Q: The target is a DNA topoisomerase domain protein from Bacilli: MNLNNREETITLLKELNEKGYQYVVRDEDMPYLCCFSLKPKKYLDINGWGYIDPDAPKAMMAYAIKNTDITEISWSNRSATSITDFLVGA

The starting antibody Fv, numbered sequentially along each chain, is: VH: EVKLVESGGDLVKPGGSLKLSCAASGFTFSLIGMSWVRQTPDKRLEWVATINHDGSEKYYPDSVKGRFTISRDNAKNTLYLQMSSLKSEDTAMYYCARFLNPPLSEMEYWGQGTTVTVSS VL: DIELTQSPSSLTVTAGEKVTMSCKSSQSLYNSLNNADLLTWYQQKPGQPPKLLIYWADARASGVPDRFTGSGSGRDFTLTISSVQAEDLAVYYCQNPNLYQTTFGAGTKLELK

A model of the two together, with the target as the first chain:
């Protein structure tokens, strides 16, 4: 299924949240959302979000969802969006 | 901007060893996974090795598993490929490639390549 | 292992013509959690490394001209060049991207008359 669809993406976010993903972001101008298990931050030299913390527990590999219609999750956001908080408001 | 420069390609005999380097600049190297991909004389592309951002996970196809080791030094912004027990079928142009941003593994940035020739 | 079969192996066309080329996978490349078909296209011009054109079957990489369009789903994918330019002389490769095992098609060589 290749449709960009808000409800379909919310279902996928619920599934990823159950697997341990806690944060969702969008890299600059990209047609996908990225999910992280630990809180990422912005890196301007890659125009994207990433996670480096040598002292934290091992993060799960980040995961992408093809989506263009959840526009409130964007590169202009100052910090990563909590998936749990987003799902409550959805 | 993003720049990747391979070096260390050479002519070697079968059974020999060689270590390739890839110098990276223009991005925070420790954020992003890297791969080696080779192009054989018949122009086929073959994936050779992948390493994640901190070097904790490494992946290889069966054709090189046990003979090649990918590694990285994040303090020096350098990717390596240690090759041993080289065979004639390892003759190729070797590219290092940087993935798109996490979590993607499509290869947006490629170096110019370094040539490895394995012959008697 | 996933096998990718590209056809035709080569094409000769006149500048300005529409070109299509095919990549067929031995298994479906659709991933329901990504909501995407995981098929990548690269262009390799003579003497250069490969260049990313299309990812996720139909997403154009940065800086890729509008004349390049990726399409298809499941096992069957197409790259279309709507009006071939002289600089499009290249070999085009499809790829099944995967951290554990990635494969490339054998390529389609585009030549101009």
């Amino acid at each position: 299924m290749n449709l960009n669809n808000r409800e379909e993406t919310i279902t996928l976010l619920k599934e990823l949240n159950e697997k341990g993903y806690q944060y969702v972001v969008r890299d600059e101008d990209m047609p996908y959302l990225c999910c992280f298990s630990l809180k990422p931050k912005k890196y301007l030299d890659i125009n994207g979000w990433g996670y480096i913390d040598p002292d934290a527990p091992k993060a799960m590999m980040a995961y992408a969802i093809k989506n263009t219609d959840i526009t409130e999750i964007s590169w202009s956001n100052r910090s990563a969006t909590s998936i749990t908080d987003f799902l409550v408001g959805a | 901007e993003v720049k990747l420069v391979e070096s260390g390609g050479d002519l070697v005999k079968p059974g020999g060893s060689l270590k390739l380097s890839c110098a990276a600049s223009g991005f925070t190297f420790s954020l992003i996974g890297m791969s080696w991909v080779r192009q054989t004389p018949d122009k086929r592309l073959e994936w050779v090795a992948t390493i994640n951002h901190d070097g904790s996970e490494k992946y290889y196809p069966d054709s090189v598993k046990g003979r090649f080791t990918i590694s990285r030094d994040n303090a020096k912004n350098t990717l390596y490929l240690q090759m041993s027990s080289l065979k004639s079928e390892d003759t190729a142009m070797y590219y290092c490639a940087r993935f798109l941003n996490p979590p993607l593994s499509e290869m947006e940035y490629w170096g110019q390549g370094t040539t490895v020739t394995v012959s008697s | 292992d996933i096998e990718l079969t590209q056809s035709p192996s080569s094409l000769t066309v006149t500048a300005g013509e529409k070109v299509t080329m095919s990549c067929k996978s031995s298994q479906s490349l659709y991933n329901s959690l990504n909501n995407a078909d995981l098929l990548t296209w690269y262009q390799q011009k003579p003497g250069q490394p490969p260049k990313l054109l299309i990812y996720w079957a139909d997403a154009r990489a940065s800086g890729v001209p509008d004349r390049f369009t990726g399409s298809g789903s499941g096992r069957d994918f197409t790259l279309t060049i709507s009006s071939v330019q002289a600089e499009d002389l290249a070999v085009y490769y499809c790829q099944n991207p995967n951290l554990y095992q990635t494969t490339f098609g054998a390529g389609t060589k585009l030549e101009l008359k």

Nothing here is measured; all structures and effects on binding are predictions.

If the first trial makes light Y30→N and light N35→S, what outcome would you anticipate?

A: A large predicted decline. Both sit in CDR-L1, where Y30 only grazes target M1 and N2, while N35 hydrogen-bonds to the backbone of target L3 and K66. The variant has no reliable pose. Serine may be too short for those bonds, but the two substitutions cannot be separated.

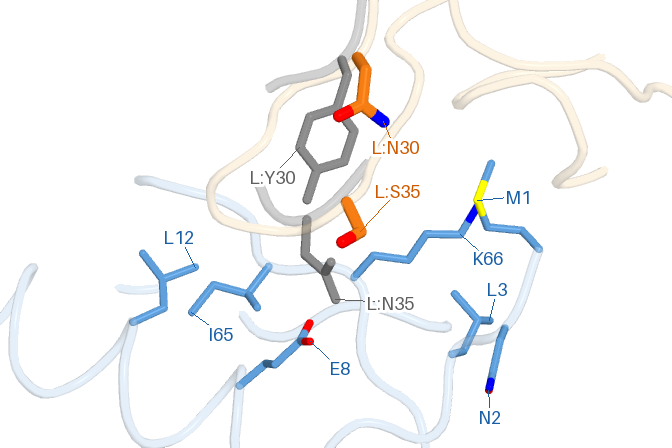
Light N35→S and Y30→N near target M1, N2, L3 and K66, with old side chains gray, new ones orange and target residues blue. These views use one predicted model apiece and draw its polar contacts as dashes; the text counts only contacts that most of the models share.

Q: Would you expect light Y30→F with light Y100→S to help engage the target?

A: No, predicted engagement is about the same, so the working design stays. Neither F30 nor position 100 in CDR-L3 makes a lasting contact, which suggests that neither tyrosine is essential. Heavy L31 loses some packing without evident cost.

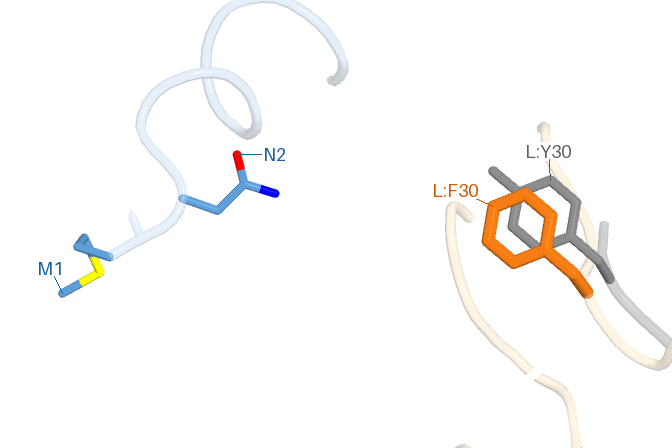
Light Y30→F near target M1 and N2.

Q: Is heavy N101→H with light Y30→R an upgrade?

A: No, it is a predicted downgrade. In CDR-H3, N101 hydrogen-bonds to target D27 and the backbone of I46, and packs against I46. Histidine keeps D27 but trades I46 for a bond to the target's W49 backbone. Heavy L31 also loses target I46 and I52, and light R30 finds no stable partner. The looser fit around I46 may contribute.

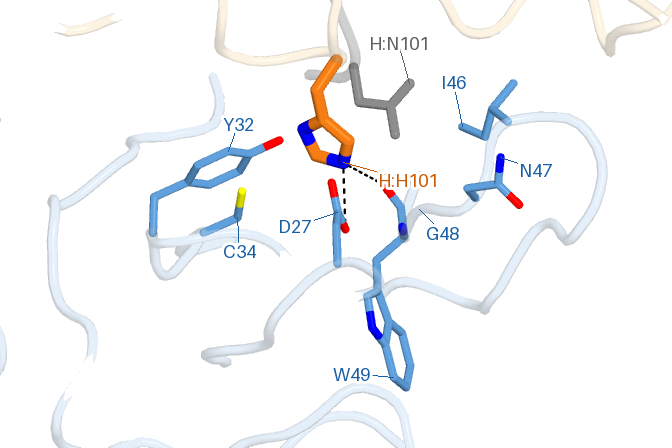
Heavy N101→H among target D27, I46 and W49.

Q: Is the antibody a worse binder after heavy N101→D and heavy L104→I?

A: Yes, it is predicted to bind far worse, with no dependable pose. Aspartate replaces a hydrogen-bond donor with a negative charge beside target D27, which could repel it. Isoleucine also reshapes the CDR-H3 side chain resting on target Y32, so either may be responsible.

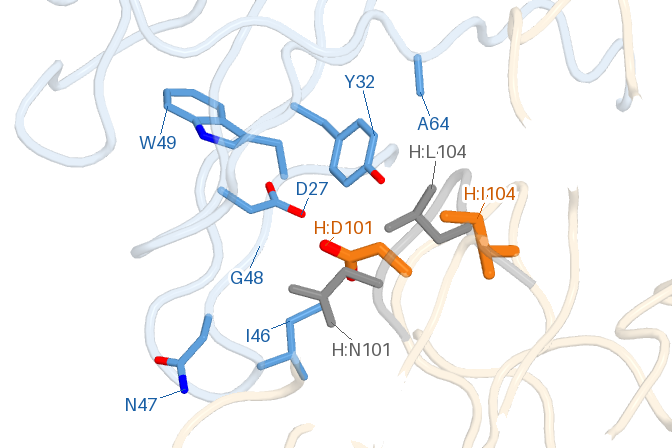
Heavy N101→D and L104→I near target D27, Y32 and I46.

Q: Do heavy H53→F and heavy P103→A make it stickier?

A: Yes, far stickier in the prediction, and this becomes the working design. In CDR-H2, H53 has no lasting contact, whereas phenylalanine packs against target M60, a natural nonpolar partner. In CDR-H3, alanine keeps proline's contacts with target C34, A62, Y63 and A64.

Nearby, heavy P102 gains target F36, heavy L104 gains A64, and heavy N101 leaves I46 and hydrogen-bonds to Y32. Light L99 loses target M61. Removing the proline may let the loop settle differently, but neither substitution can claim the gain alone.

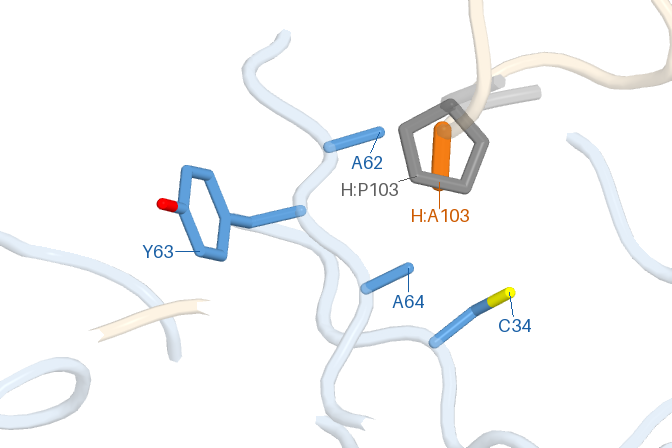
Heavy P103→A against target C34, A62, Y63 and A64.

Q: Heavy F99→Y with light N31→D would impair recognition. True?

A: True, predicted recognition is greatly impaired. Heavy position 99 in CDR-H3 has no stable contact either way. Light N31 hydrogen-bonds to target Y63, which aspartate only brushes. Light N34 also loses its bonds to target Y63 and K66, and light L33 loses target L16. The new charge may unsettle CDR-L1.

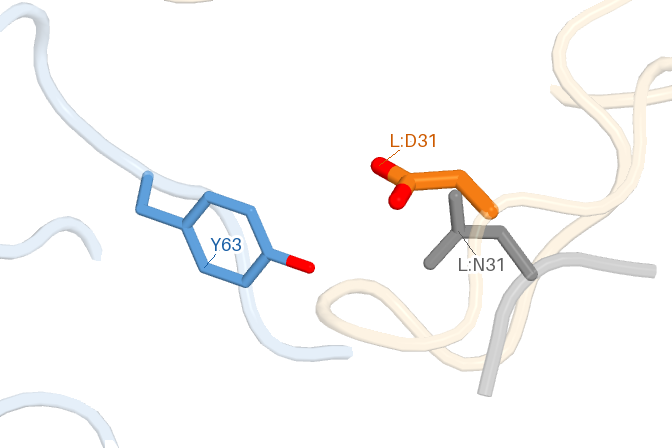
Light N31→D beside target Y63.

Q: What would you anticipate from heavy L104→Y and light N34→S?

A: A large predicted decline. Heavy L104 packs on target Y32 and A64, but tyrosine keeps only A64. In CDR-L1, serine preserves N34's hydrogen bonds to target Y63 and the backbone of A64 and K66, yet no longer packs on Y63. Each substitution gives up contact with an aromatic ring, suggesting that hydrogen bonds alone are not enough.

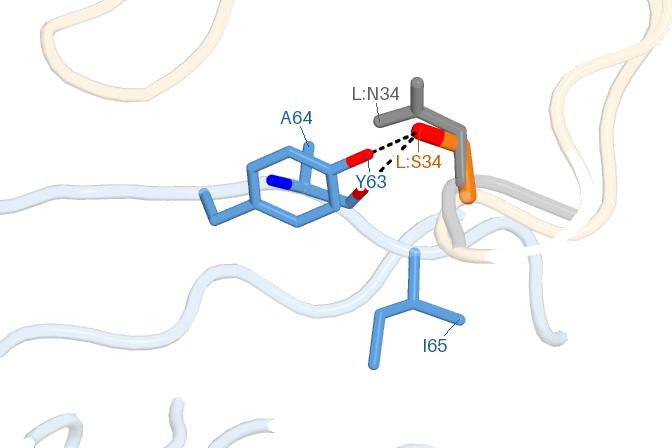
Light N34→S beside target Y63, A64 and I65.

Q: Would you expect heavy L31→F with heavy I32→M to help?

A: No, it should hinder engagement badly. In CDR-H1, L31 nestles among target Y43, I46, G50, Y51 and I52, while phenylalanine keeps only Y43. Methionine retains I32's contact with target I46, and heavy S56 gains target K58. The likeliest inference is that the rigid ring fits poorly where leucine sits.

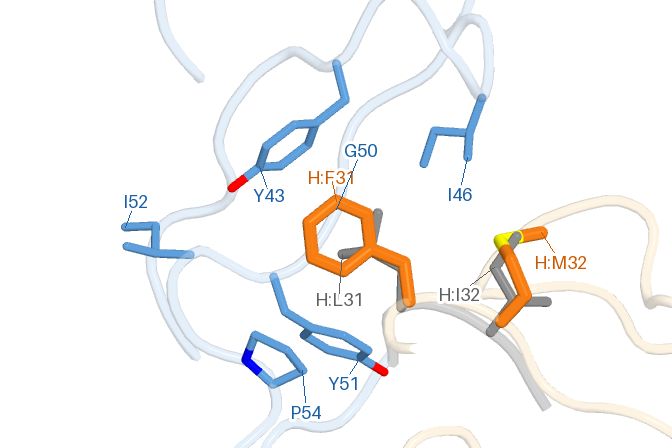
Heavy L31→F and I32→M by target Y43, I46, G50, Y51 and I52.

Q: Is heavy F27→M with light Y55→I an upgrade?

A: No, it is a steep predicted downgrade, and the pose becomes uncertain. Heavy F27 only skims target D45 and I46, though a phenylalanine here often supports the fold of CDR-H1. Light Y55, a framework residue, packs on target Y32. Losing either ring could matter.

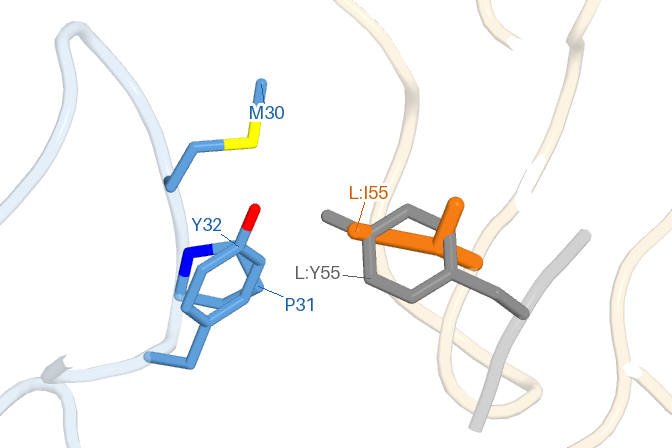
Light Y55→I near target M30, P31 and Y32.

Q: Is it a worse binder after heavy F27→N and heavy L104→Y?

A: Yes, far worse in the prediction, with no trustworthy pose. Asparagine puts a small polar group in place of F27's ring, and tyrosine again replaces the leucine lying on target Y32 and A64. Both variants with heavy Y104 fare badly, hinting that it is too bulky, though each carries another substitution.

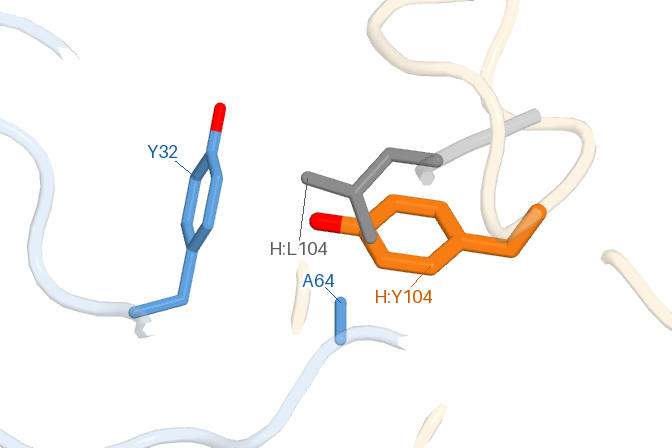
Heavy L104→Y near target Y32 and A64.

Q: Do heavy F27→L and light W56→Y make it stickier?

A: No, it is predicted to be much less sticky, and no convincing pose emerges. In CDR-L2, W56 spans target Y32, A64, I65 and K66, a surface that tyrosine's smaller ring may not cover. Leucine keeps heavy position 27 nonpolar but changes its shape, which may also count.

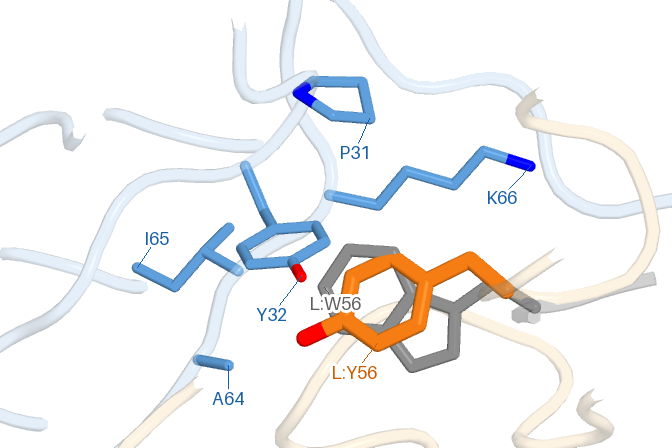
Light W56→Y by target Y32, A64, I65 and K66.

Q: Heavy F27→R with light N34→Q would impair recognition. True?

A: True, predicted recognition falls sharply, leaving no reliable pose. Light N34 fits against target Y63 and the backbone of A64 and K66, and glutamine's extra carbon could misplace the amide. Arginine at heavy 27 offers no rescue despite nearby target D45. Every F27 replacement so far loses the pose, which suggests a structural role, although none is made alone.

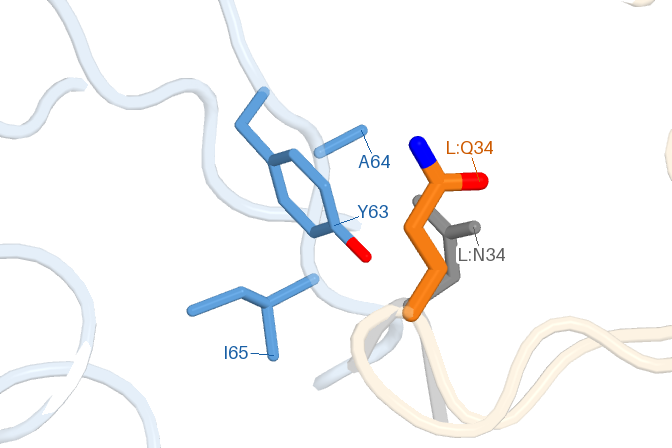
Light N34→Q beside target Y63, A64 and I65.

Q: What would you anticipate from heavy P102→F and light N35→W?

A: A large predicted decline. Heavy P102 packs on target F36 and I46; phenylalanine keeps F36 and reaches G50, Y51 and A62. Tryptophan trades light N35's bond to the target's K66 backbone for packing on E8, T9, L12 and I65.

Light L33 gains a bond to target Y63, but heavy F53 loses target M60, and heavy A103 loses A62 and Y63. The big rings seem to win their contacts by displacing better ones.

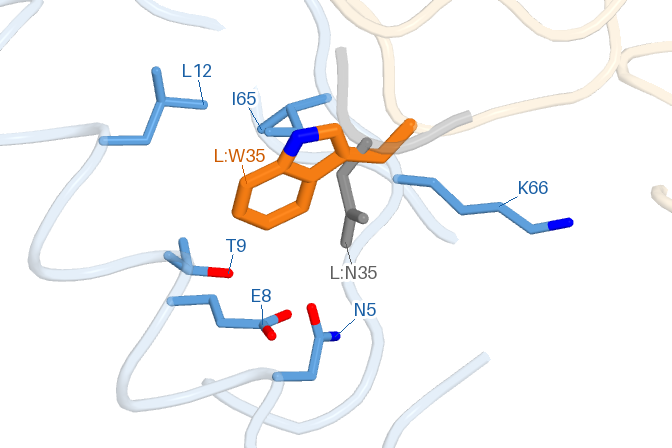
Light N35→W among target E8, T9, L12, I65 and K66.

Q: Would you expect heavy S30→T with heavy L31→R to help?

A: No, it should hinder engagement. In CDR-H1, S30 grazes target I52, while threonine packs on P54. Arginine hydrogen-bonds to target Y43 and the backbone of Y51 and I52, but keeps leucine's packing only on Y43. Heavy F53 shifts from target M60 to P54, and heavy F99 and light L99 reach target M61. These gains apparently do not replace leucine's snug nonpolar fit.

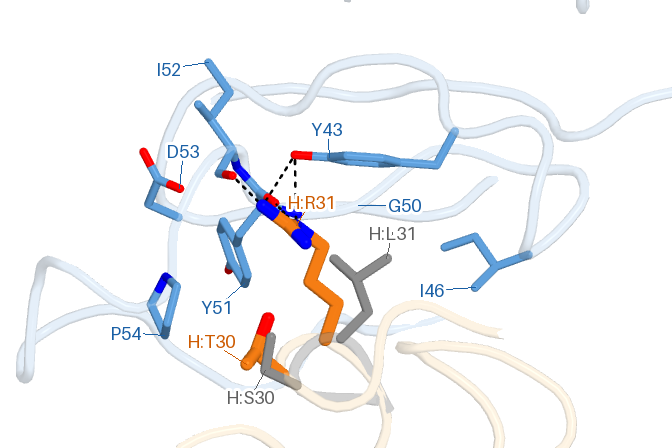
Heavy L31→R and S30→T near target Y43, Y51, I52 and P54.

Q: Is heavy I32→L with light S32→R an upgrade?

A: Yes, it is a predicted upgrade and becomes the working design. Light S32 in CDR-L1 only brushes target L12, whereas arginine's long, positive side chain forms a salt bridge with E15 on the same helix. Heavy L32 touches target I46 less than isoleucine does, and light L33 loses target L16. The salt bridge is the plausible source of the gain, though it is not isolated.

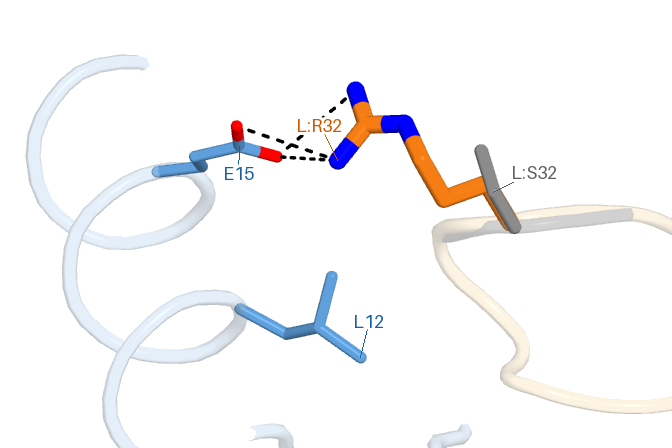
Light S32→R near target L12 and E15.

Q: Is it a worse binder after heavy D54→N and light A59→I?

A: No, it is predicted to bind better, and both carry into the working design. In CDR-L2, the larger isoleucine turns a glancing touch on target P31 into packing. In CDR-H2, D54 has no stable contact, and neutral asparagine just reaches target P54 and A59.

Heavy T28, L31 and F53 gain packing on target Y43, P54 and Y51, respectively. That added packing seems to outweigh heavy L31 losing target I52, and the lost hydrogen bonds from heavy N101 to target D27 and light N34 to target Y63.

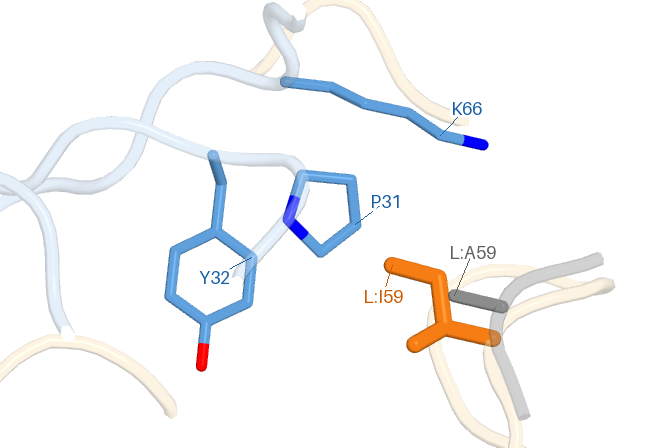
Light A59→I near target P31, Y32 and K66.

Q: Do heavy A103→W and light N34→W make it stickier?

A: No, far less sticky by prediction, with no credible pose. Heavy A103 lies against target C34 and A62 through A64, and light N34 follows the target backbone at A64 and K66. Both sites probably lack room for tryptophan.

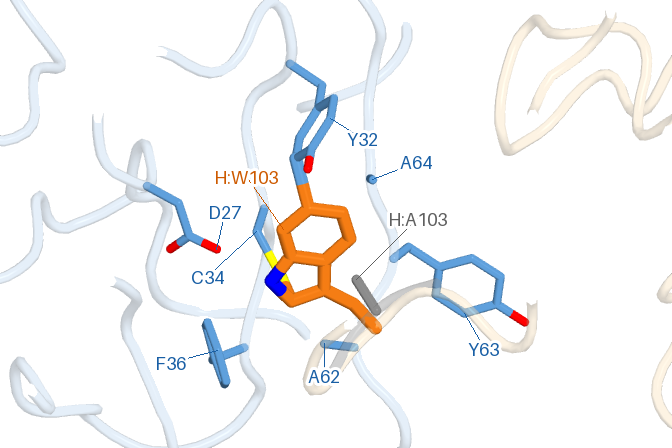
Heavy A103→W among target C34, A62, Y63 and A64.

Q: Which design comes out best?

A: The one carrying heavy I32→L, H53→F, D54→N and P103→A, with light S32→R and A59→I. It is predicted to bind far better than the start, with a confidently modelled interface: VH: EVKLVESGGDLVKPGGSLKLSCAASGFTFSLLGMSWVRQTPDKRLEWVATINFNGSEKYYPDSVKGRFTISRDNAKNTLYLQMSSLKSEDTAMYYCARFLNPALSEMEYWGQGTTVTVSS VL: DIELTQSPSSLTVTAGEKVTMSCKSSQSLYNRLNNADLLTWYQQKPGQPPKLLIYWADIRASGVPDRFTGSGSGRDFTLTISSVQAEDLAVYYCQNPNLYQTTFGAGTKLELK

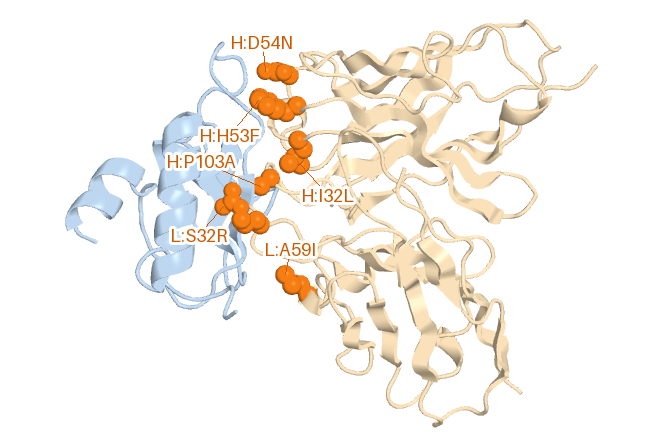
The final complex, with the target pale blue, the binder pale orange and side chains that differ from the start as orange spheres.

Q: What does this target want from a binder?

A: The predictions favor a close fit over the target's strands around Y32, C34 and Y63 through K66. CDR-H3 supplies compact nonpolar residues: heavy P102, a small side chain at 103, and L104. Heavy N101 hydrogen-bonds to target Y32, and the rings of light Y55 and W56 pack against it. Light N31, N34 and N35 provide short, neutral hydrogen-bonding groups along target Y63, A64 and K66.

Around that core, they favor nonpolar packing: heavy L31 among target Y43, I46 and Y51, heavy F53 on target M60, and light I59 on target P31. Heavy T28 hydrogen-bonds to target D45, while light R32 and D58 pair with the opposite charges of target E15 and K66.

The predictions disfavor replacing heavy F27 or L31, adding negative charge at heavy 101 or light 31, and putting large rings at heavy 102 through 104 or light 34 and 35. Because the substitutions come in pairs, each single-position preference remains an inference.